# A nanobody against primosomal replication protein N

## The starting design

The target is primosomal replication protein N from Betaproteobacteria, and the binder is a 116-residue nanobody (VHH). All structures and binding effects here are model predictions, so experiments could show something different.

Target sequence: MNHFTLTAILVSKDAIRFTPAGIPVMHCQLEHSGQANEVGVARKIQMSVEAIAIGPIQKDLEQMDLGAQAVFEGFLAPKTLRNQRLVFHITHIQLKN

Starting design: EVQLVESGGGLVQAGGSLRLFCAASGFTVSTFYMAWLRQAPGKRREWVALIHPPGIIFYADSVKDRFTISRDNAKNTVSLQMNSLKPEDTAIYFCARLLSPDDELWGQGTQVTVSS

This is the structural model for those sequences.
Amino acid sequence: MNHFTLTAILVSKDAIRFTPAGIPVMHCQLEHSGQANEVGVARKIQMSVEAIAIGPIQKDLEQMDLGAQAVFEGFLAPKTLRNQRLVFHITHIQLKN
Amino acid sequence: EVQLVESGGGLVQAGGSLRLFCAASGFTVSTFYMAWLRQAPGKRREWVALIHPPGIIFYADSVKDRFTISRDNAKNTVSLQMNSLKPEDTAIYFCARLLSPDDELWGQGTQVTVSS
């Protein structure tokens, strides 16, 4: 199973793009600051995550203000067939109030 | 060799149903975005249904509640059940695979014609 949940702040987002078939695409950068339990020990984690919204979820991302916090659901995949850098593919966004 | 082959198109009267099939080879359908696109005469190609690798499904507003995309991992196929068809649904329908915005493939298409 390749399914991840990440609480993060939307730091930047690119302009909407479309694939040749007209599927909407939006790249963004997320920033996570939180804690994780590693063998019973809390560890503070701060990281920047490259992310992408492909398809209708792109509209939800477009409507978010920079600096907004949300819970992002998705999966990890390589950036391209030739580039193994990981990108977080967003499939659901739940805004935090 | 990566291939997508669409089938199941044909002539159907308005209000009828049709099921399209997409046979994939050279890759596993569950590891990519899979989509159904359509192109009507004189119009731009548009997506109508999209299934994400984890199984999350989206539909274009124009087909929502009438079309159903499904994926059969055992047969490595994707299908589109089209119900309550309208003349506006007349188009060439394409099965598409997407890994990233720069890696998109589609097949030769199958014609769907809906008569009044």

Numbering runs sequentially along each chain and follows no antibody scheme.

The nanobody sits across several target strands. Y33 in CDR1 rests on target I54, F75 and H89 and hydrogen-bonds to H89. In CDR2, P53 and P54 lie against target F75, H52 and I56 meet target T91, and F58 touches target P56. CDR3 reaches from target L81 to the turn at T19–A21, with D102 forming a salt bridge to target R17. Framework residues L37, W47 and W106 cover target P20, A21, I23 and P56.

Each variant is compared with the template, the best design up to that point.

## CDR1 and CDR2 at target F75

In the presence of Y33W, P53Q and I56L, predicted binding appears diminished. The variant has no reliable pose, so its contacts are unknown. A bulkier ring at 33 or a flexible, polar residue at 53 could upset the fit around target F75, but neither effect can be separated from the change at 56, beside target T91.

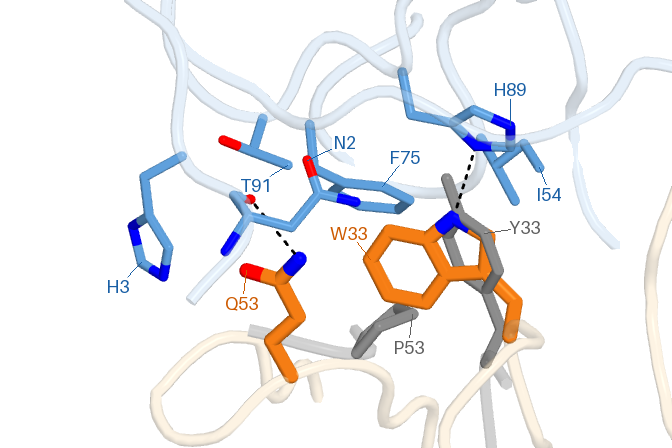
Y33W and P53Q near target I54, F75 and H89, with old side chains in gray, new ones in orange and target residues in blue. These views use one predicted model apiece and draw its polar contacts as dashes; some don't hold up in repeat predictions, and the text doesn't count them.

## CDR2, CDR3 and the target's loops

Given L50S, L99R and S100D, predicted binding drops. In the template, L50 grazes target I54–P56, L99 rests on target L81, and S100 skims target K79 and T80. The variant cannot be placed with confidence. Trading both leucines for polar or charged residues may cost nonpolar contact, though no substitution is tested alone.

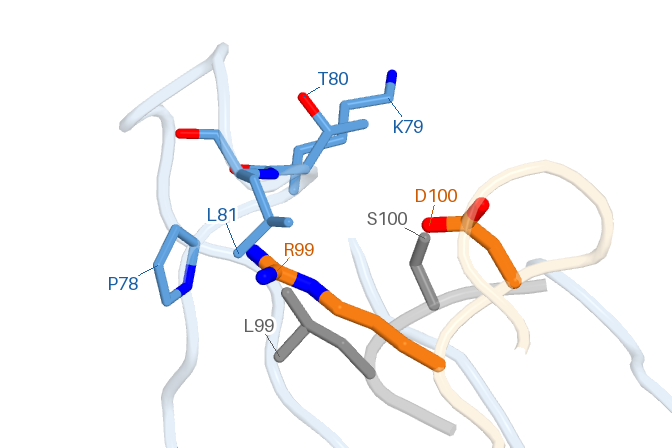
L99R and S100D near target K79, T80 and L81, with the variant laid onto the template's pose.

For P101V, predicted affinity shows no real departure from the template. Proline touches target V25 and I52, while valine keeps only V25. Elsewhere, binder L98 leaves target I54 and binder W47 gains a backbone hydrogen bond to target A21. Either small nonpolar residue seems acceptable, and P101 stays.

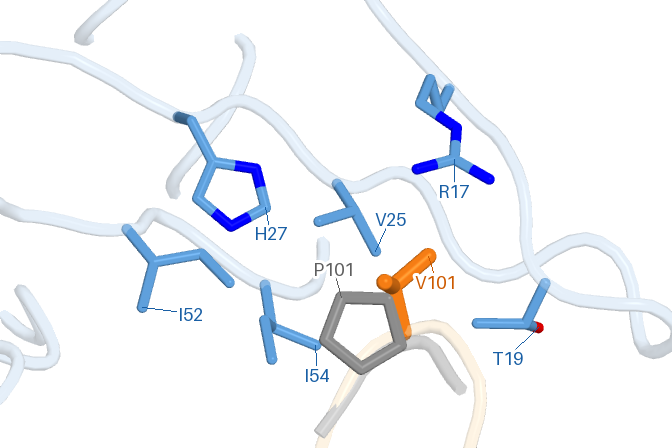
P101V beside target V25, I52 and I54.

With E104F, modelled binding appears enhanced. Glutamate hydrogen-bonds to target T19 and the backbone of A21. Phenylalanine gives up those bonds but lies across target T19, P20, A21 and I23, a mostly nonpolar surface that probably suits a ring better than a charge.

Binder W47 also gains the backbone bond to target A21 and contact with G22, and binder L50 meets target I23, although L98 loses target I54. E104F enters the template.

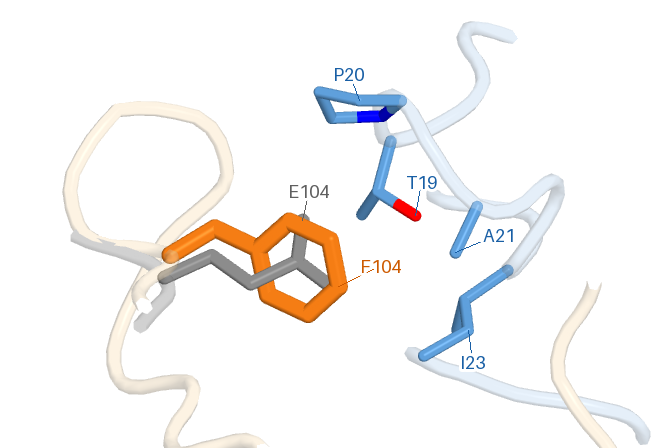
E104F at target T19, P20, A21 and I23.

Given R97K, expected binding stays level. Arginine only brushes target L81, and lysine keeps the charge without any lasting target contact. Binder L99 also comes off L81, which suggests that this contact contributes little. R97 is retained.

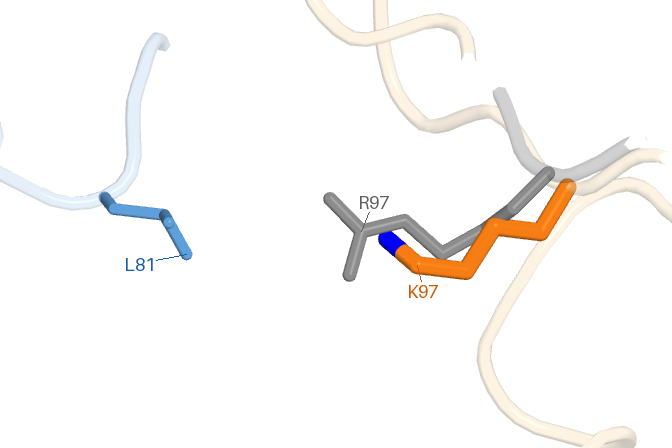
R97K near target L81.

For F104N, predicted affinity declines steeply from the template, and no dependable pose emerges. Asparagine is small and polar, and presumably cannot cover target T19, P20, A21 and I23 as the ring does. This supports the reading that the turn favors a large nonpolar partner.

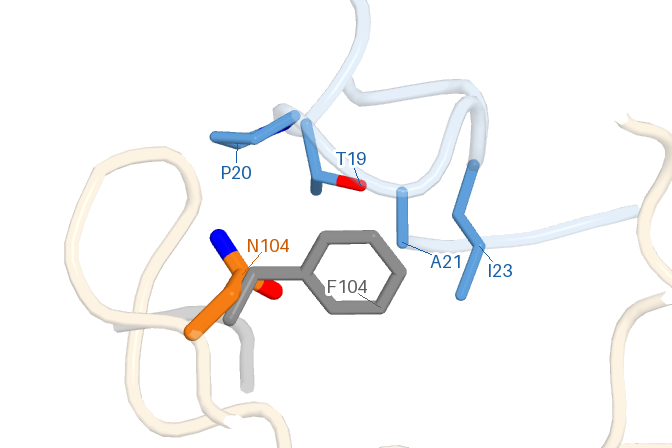
F104N at target T19, P20, A21 and I23.

## The F75 face and the L81 edge

In the presence of P54F, predicted binding appears greatly diminished. The template's proline sits against target F75, whereas the variant has no trustworthy pose. Aromatic rings often pair well, but here phenylalanine may be too large, or the loop may need proline's constrained backbone.

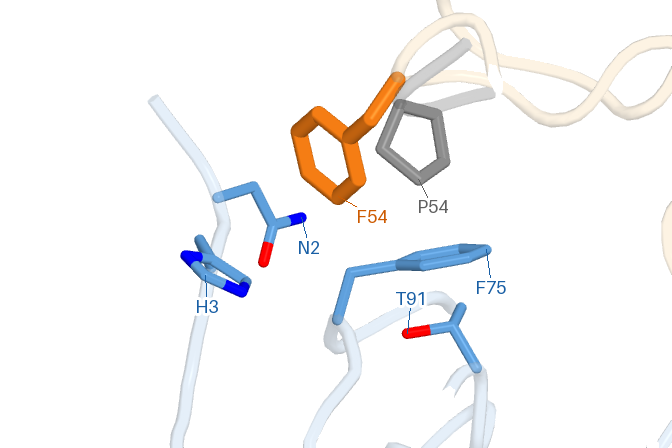
P54F near target F75 and T91.

Given D103N, computed binding drops. Aspartate makes only glancing contact with target L81, and asparagine has no persistent contact. So small a change at the interface does not explain the result. The negative charge may instead help organize CDR3.

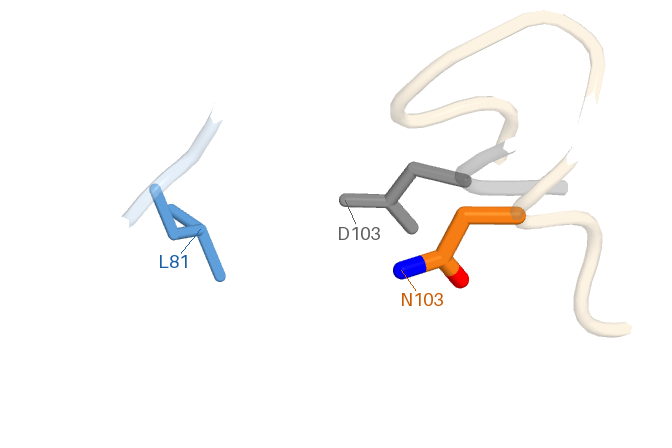
D103N near target L81.

## Around target I54, H89 and T91

For H52Y, predicted affinity improves on the template. In the current template, histidine hydrogen-bonds to the backbone of target I54. Tyrosine also makes that bond, and its larger ring settles against target I57 and T91. The added packing plausibly helps, even though binder L50 loses target I23. H52Y is carried forward alongside E104F.

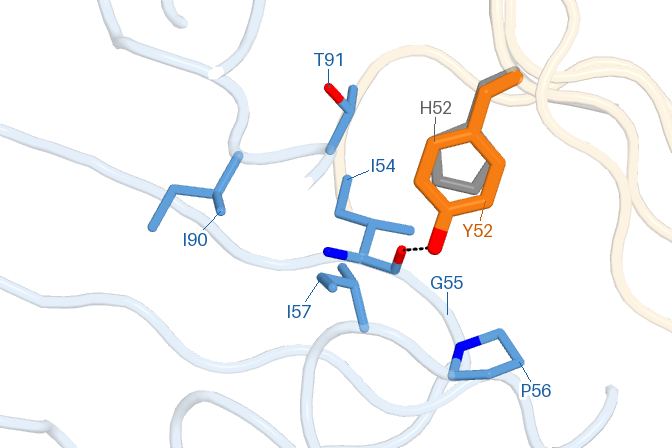
H52Y among target I54, I57 and T91.

With Y33F, modelled binding appears much weaker. Removing just the hydroxyl eliminates the hydrogen bond to target H89, and the ring leaves F75 and H89, keeping only I54. Binder W47, Y52 and L98 lose contacts too. Renewed pairing of binder L50 with target I23 and binder D102 with target R17 does not compensate. The hydroxyl probably holds the ring in place for its packing.

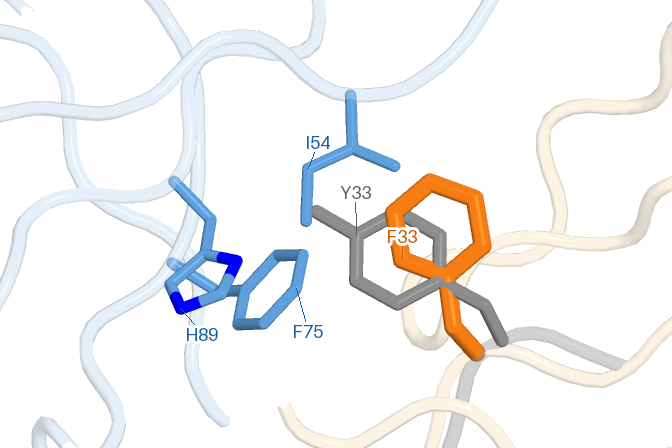
Y33F at target I54, F75 and H89.

## CDR3 beside target L81

Given D103F, predicted binding drops sharply. Phenylalanine finds no stable contact with the target, even at L81, which aspartate brushes. Meanwhile binder L98 loses target I23, and binder F104 loses target P20. Both replacements at 103 remove the charge and fare worse, suggesting that aspartate supports the loop's shape and that a bulky ring disturbs it further.

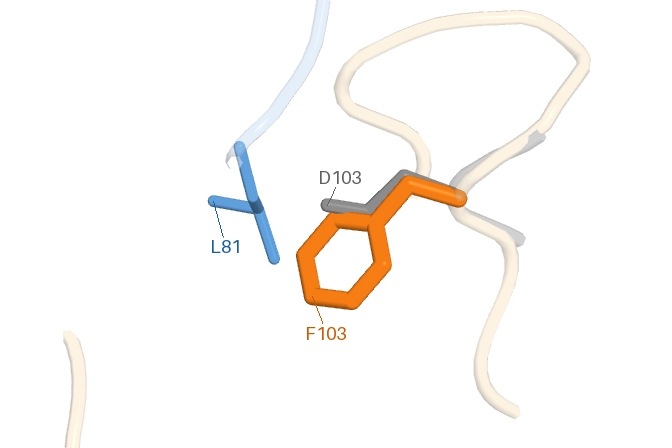
D103F near target L81.

## Binder positions 33, 52 and 53

For Y52L, expected affinity is about that of the template. Leucine lacks tyrosine's bond to the backbone of target I54 and its packing on I57, and only skims T91. The contacts do not explain this tolerance, which cautions against treating tyrosine's interactions as essential. Y52 remains in the template.

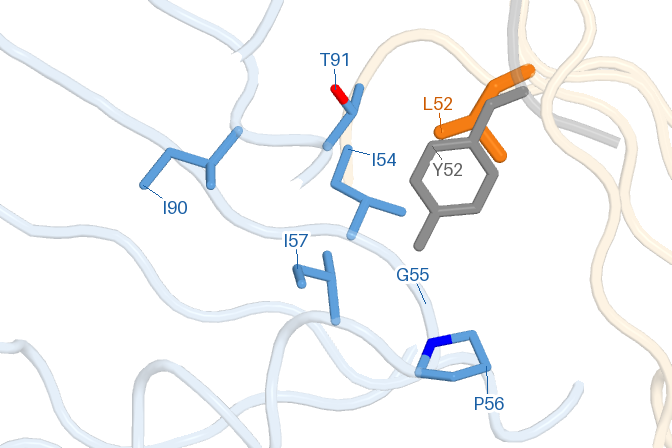
Y52L among target I54, I57 and T91.

In the presence of Y33K, predicted binding appears severely diminished, and the pose becomes uncertain. Lysine can donate hydrogen bonds, but it has no flat ring to lay on target I54, F75 and H89. Burying its charge there is probably costly as well.

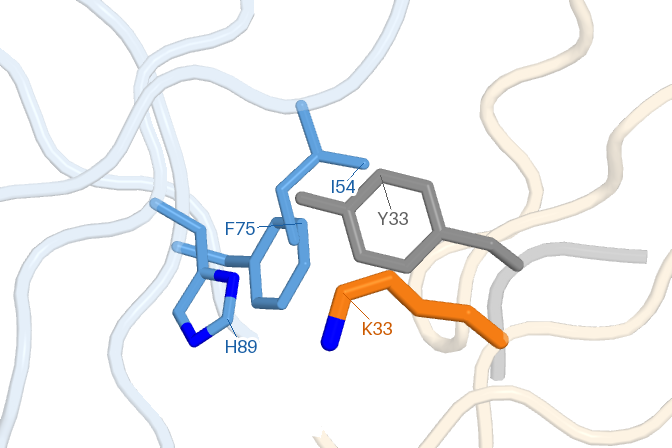
Y33K at target I54, F75 and H89.

Given Y33E, Y52L and S100D, modelled binding falls a long way. No credible pose is found. Y52L is tolerated alone, and S100 only grazes target I54 and K79. The likeliest cause is a charge replacing the Y33 ring against target F75 and H89, although this variant does not isolate it.

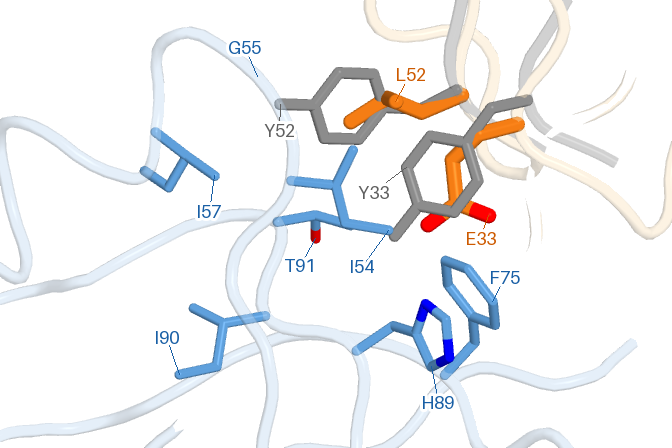
Y52L and Y33E near target I54, I57, F75, H89 and T91.

For Y52I, predicted affinity declines from the template. Isoleucine rests on target T91 but loses I57 and the backbone bond to I54. Leucine loses these too without a penalty, so they cannot be the whole explanation. Isoleucine's branching next to the backbone may fit CDR2 less well.

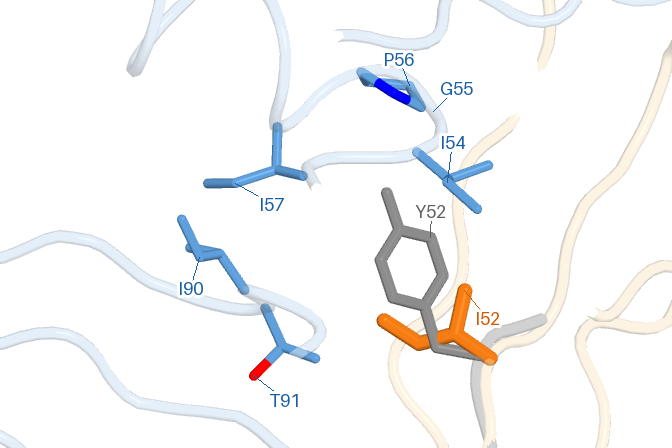
Y52I among target I54, I57 and T91.

With P53S, computed binding appears strongly diminished. Proline lies against target F75, while serine makes no lasting target contact. Binder Y33 stops packing on target H89, and binder Y52 moves to target F75, giving up I57 and the I54 backbone bond. Binder D102 regains its salt bridge to target R17, but not enough to offset this. Proline likely both supplies nonpolar contact and keeps its neighbors aligned.

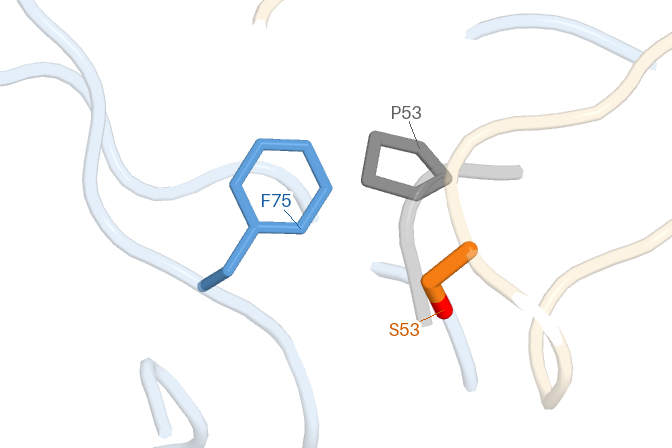
P53S beside target F75.

## The T91 strand and the rim

Given T31N, I56K and D102Q, predicted binding rises. Isoleucine at 56 packs against target T91, whereas lysine hydrogen-bonds to its backbone, a reasonable match for an exposed strand edge. Positions 31 and 102 have no consistent target contact before or after. The new bond may contribute, as may the more positive overall charge, but no single substitution can be credited. All three join the template.

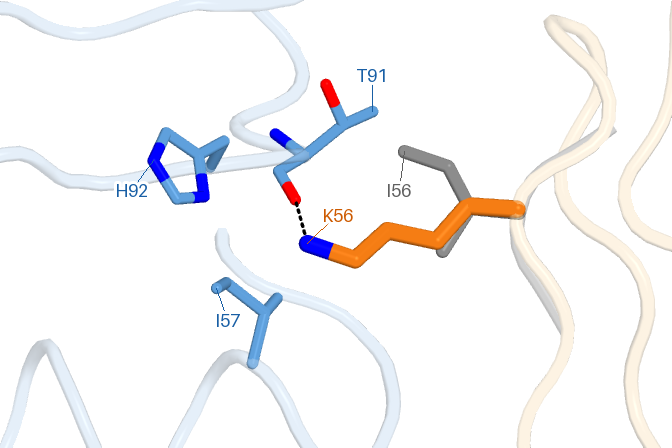
I56K near target I57, T91 and H92.

## CDR3 over target I23

For L98R, predicted affinity falls far below the template's. Leucine at this stage nestles against target I23 and I54, and the arginine variant yields no convincing pose. A long, charged side chain is probably a poor match for these isoleucines.

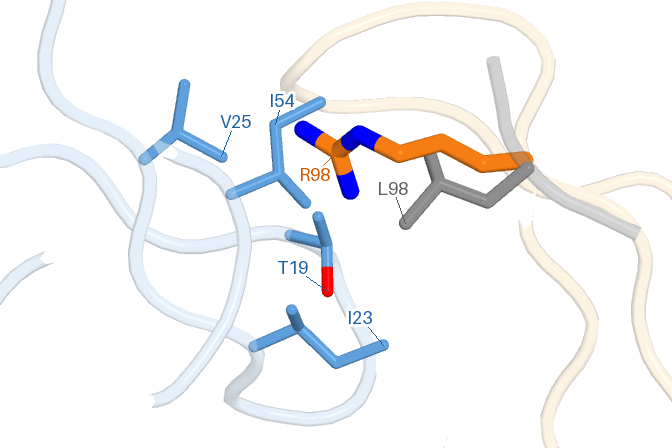
L98R near target T19, I23, V25 and I54, with the variant laid onto the template's pose.

In the presence of Y52T, L98R and F104S, modelled binding appears greatly diminished, again without a reliable pose. The substitutions remove the ring beside target I57 and T91, the leucine on I23 and I54, and the ring over T19–A21. L98R alone causes a large predicted loss, so the cost of the other changes cannot be judged here.

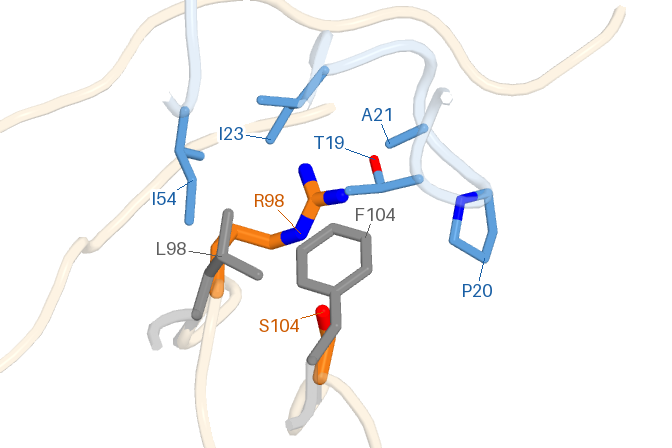
L98R and F104S near target T19, P20, A21, I23 and I54, with the variant laid onto the template's pose.

## The final design

The best design overall carries T31N, H52Y, I56K, D102Q and E104F. It is predicted to bind far better than the starting design, and its interface is modelled with confidence.

Final design: EVQLVESGGGLVQAGGSLRLFCAASGFTVSNFYMAWLRQAPGKRREWVALIYPPGKIFYADSVKDRFTISRDNAKNTVSLQMNSLKPEDTAIYFCARLLSPQDFLWGQGTQVTVSS

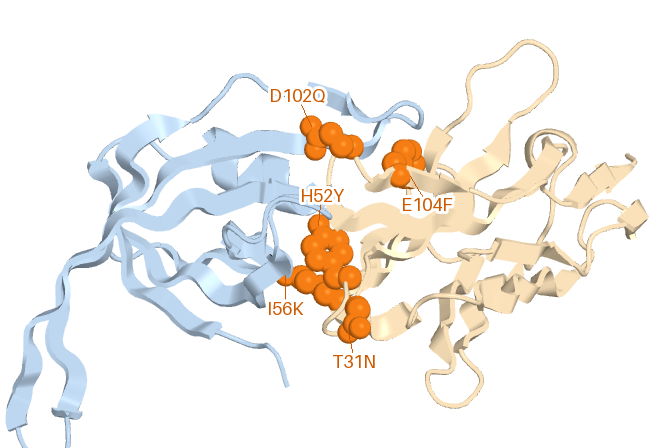
The whole final complex, with the target in pale blue, the binder in pale orange and side chains that differ from the start as orange spheres.

## What this target wants

The predictions favor a largely nonpolar interface with a few well-placed hydrogen bonds. Binder position 33 needs tyrosine, with its ring on target I54, F75 and H89 and its hydroxyl available to H89. Prolines at 53 and 54 are favored against target F75. The target's T19–I23 turn prefers a large nonpolar residue such as F104, supported by L98 on target I23 and I54 and by the surrounding framework contacts.

Position 52 does best with tyrosine or leucine, and less well with histidine or isoleucine. Lysine at 56 suits the backbone of target T91, though its benefit is seen only together with N31 and Q102. Position 97 accepts arginine or lysine, and 101 accepts proline or valine. The salt bridge to target R17 appears dispensable.

The predictions argue against charges at 33 or 98, small polar residues at 53 or 104, and a bulky ring at 54. They also favor leaving D103 in place, even though it makes almost no contact with the target.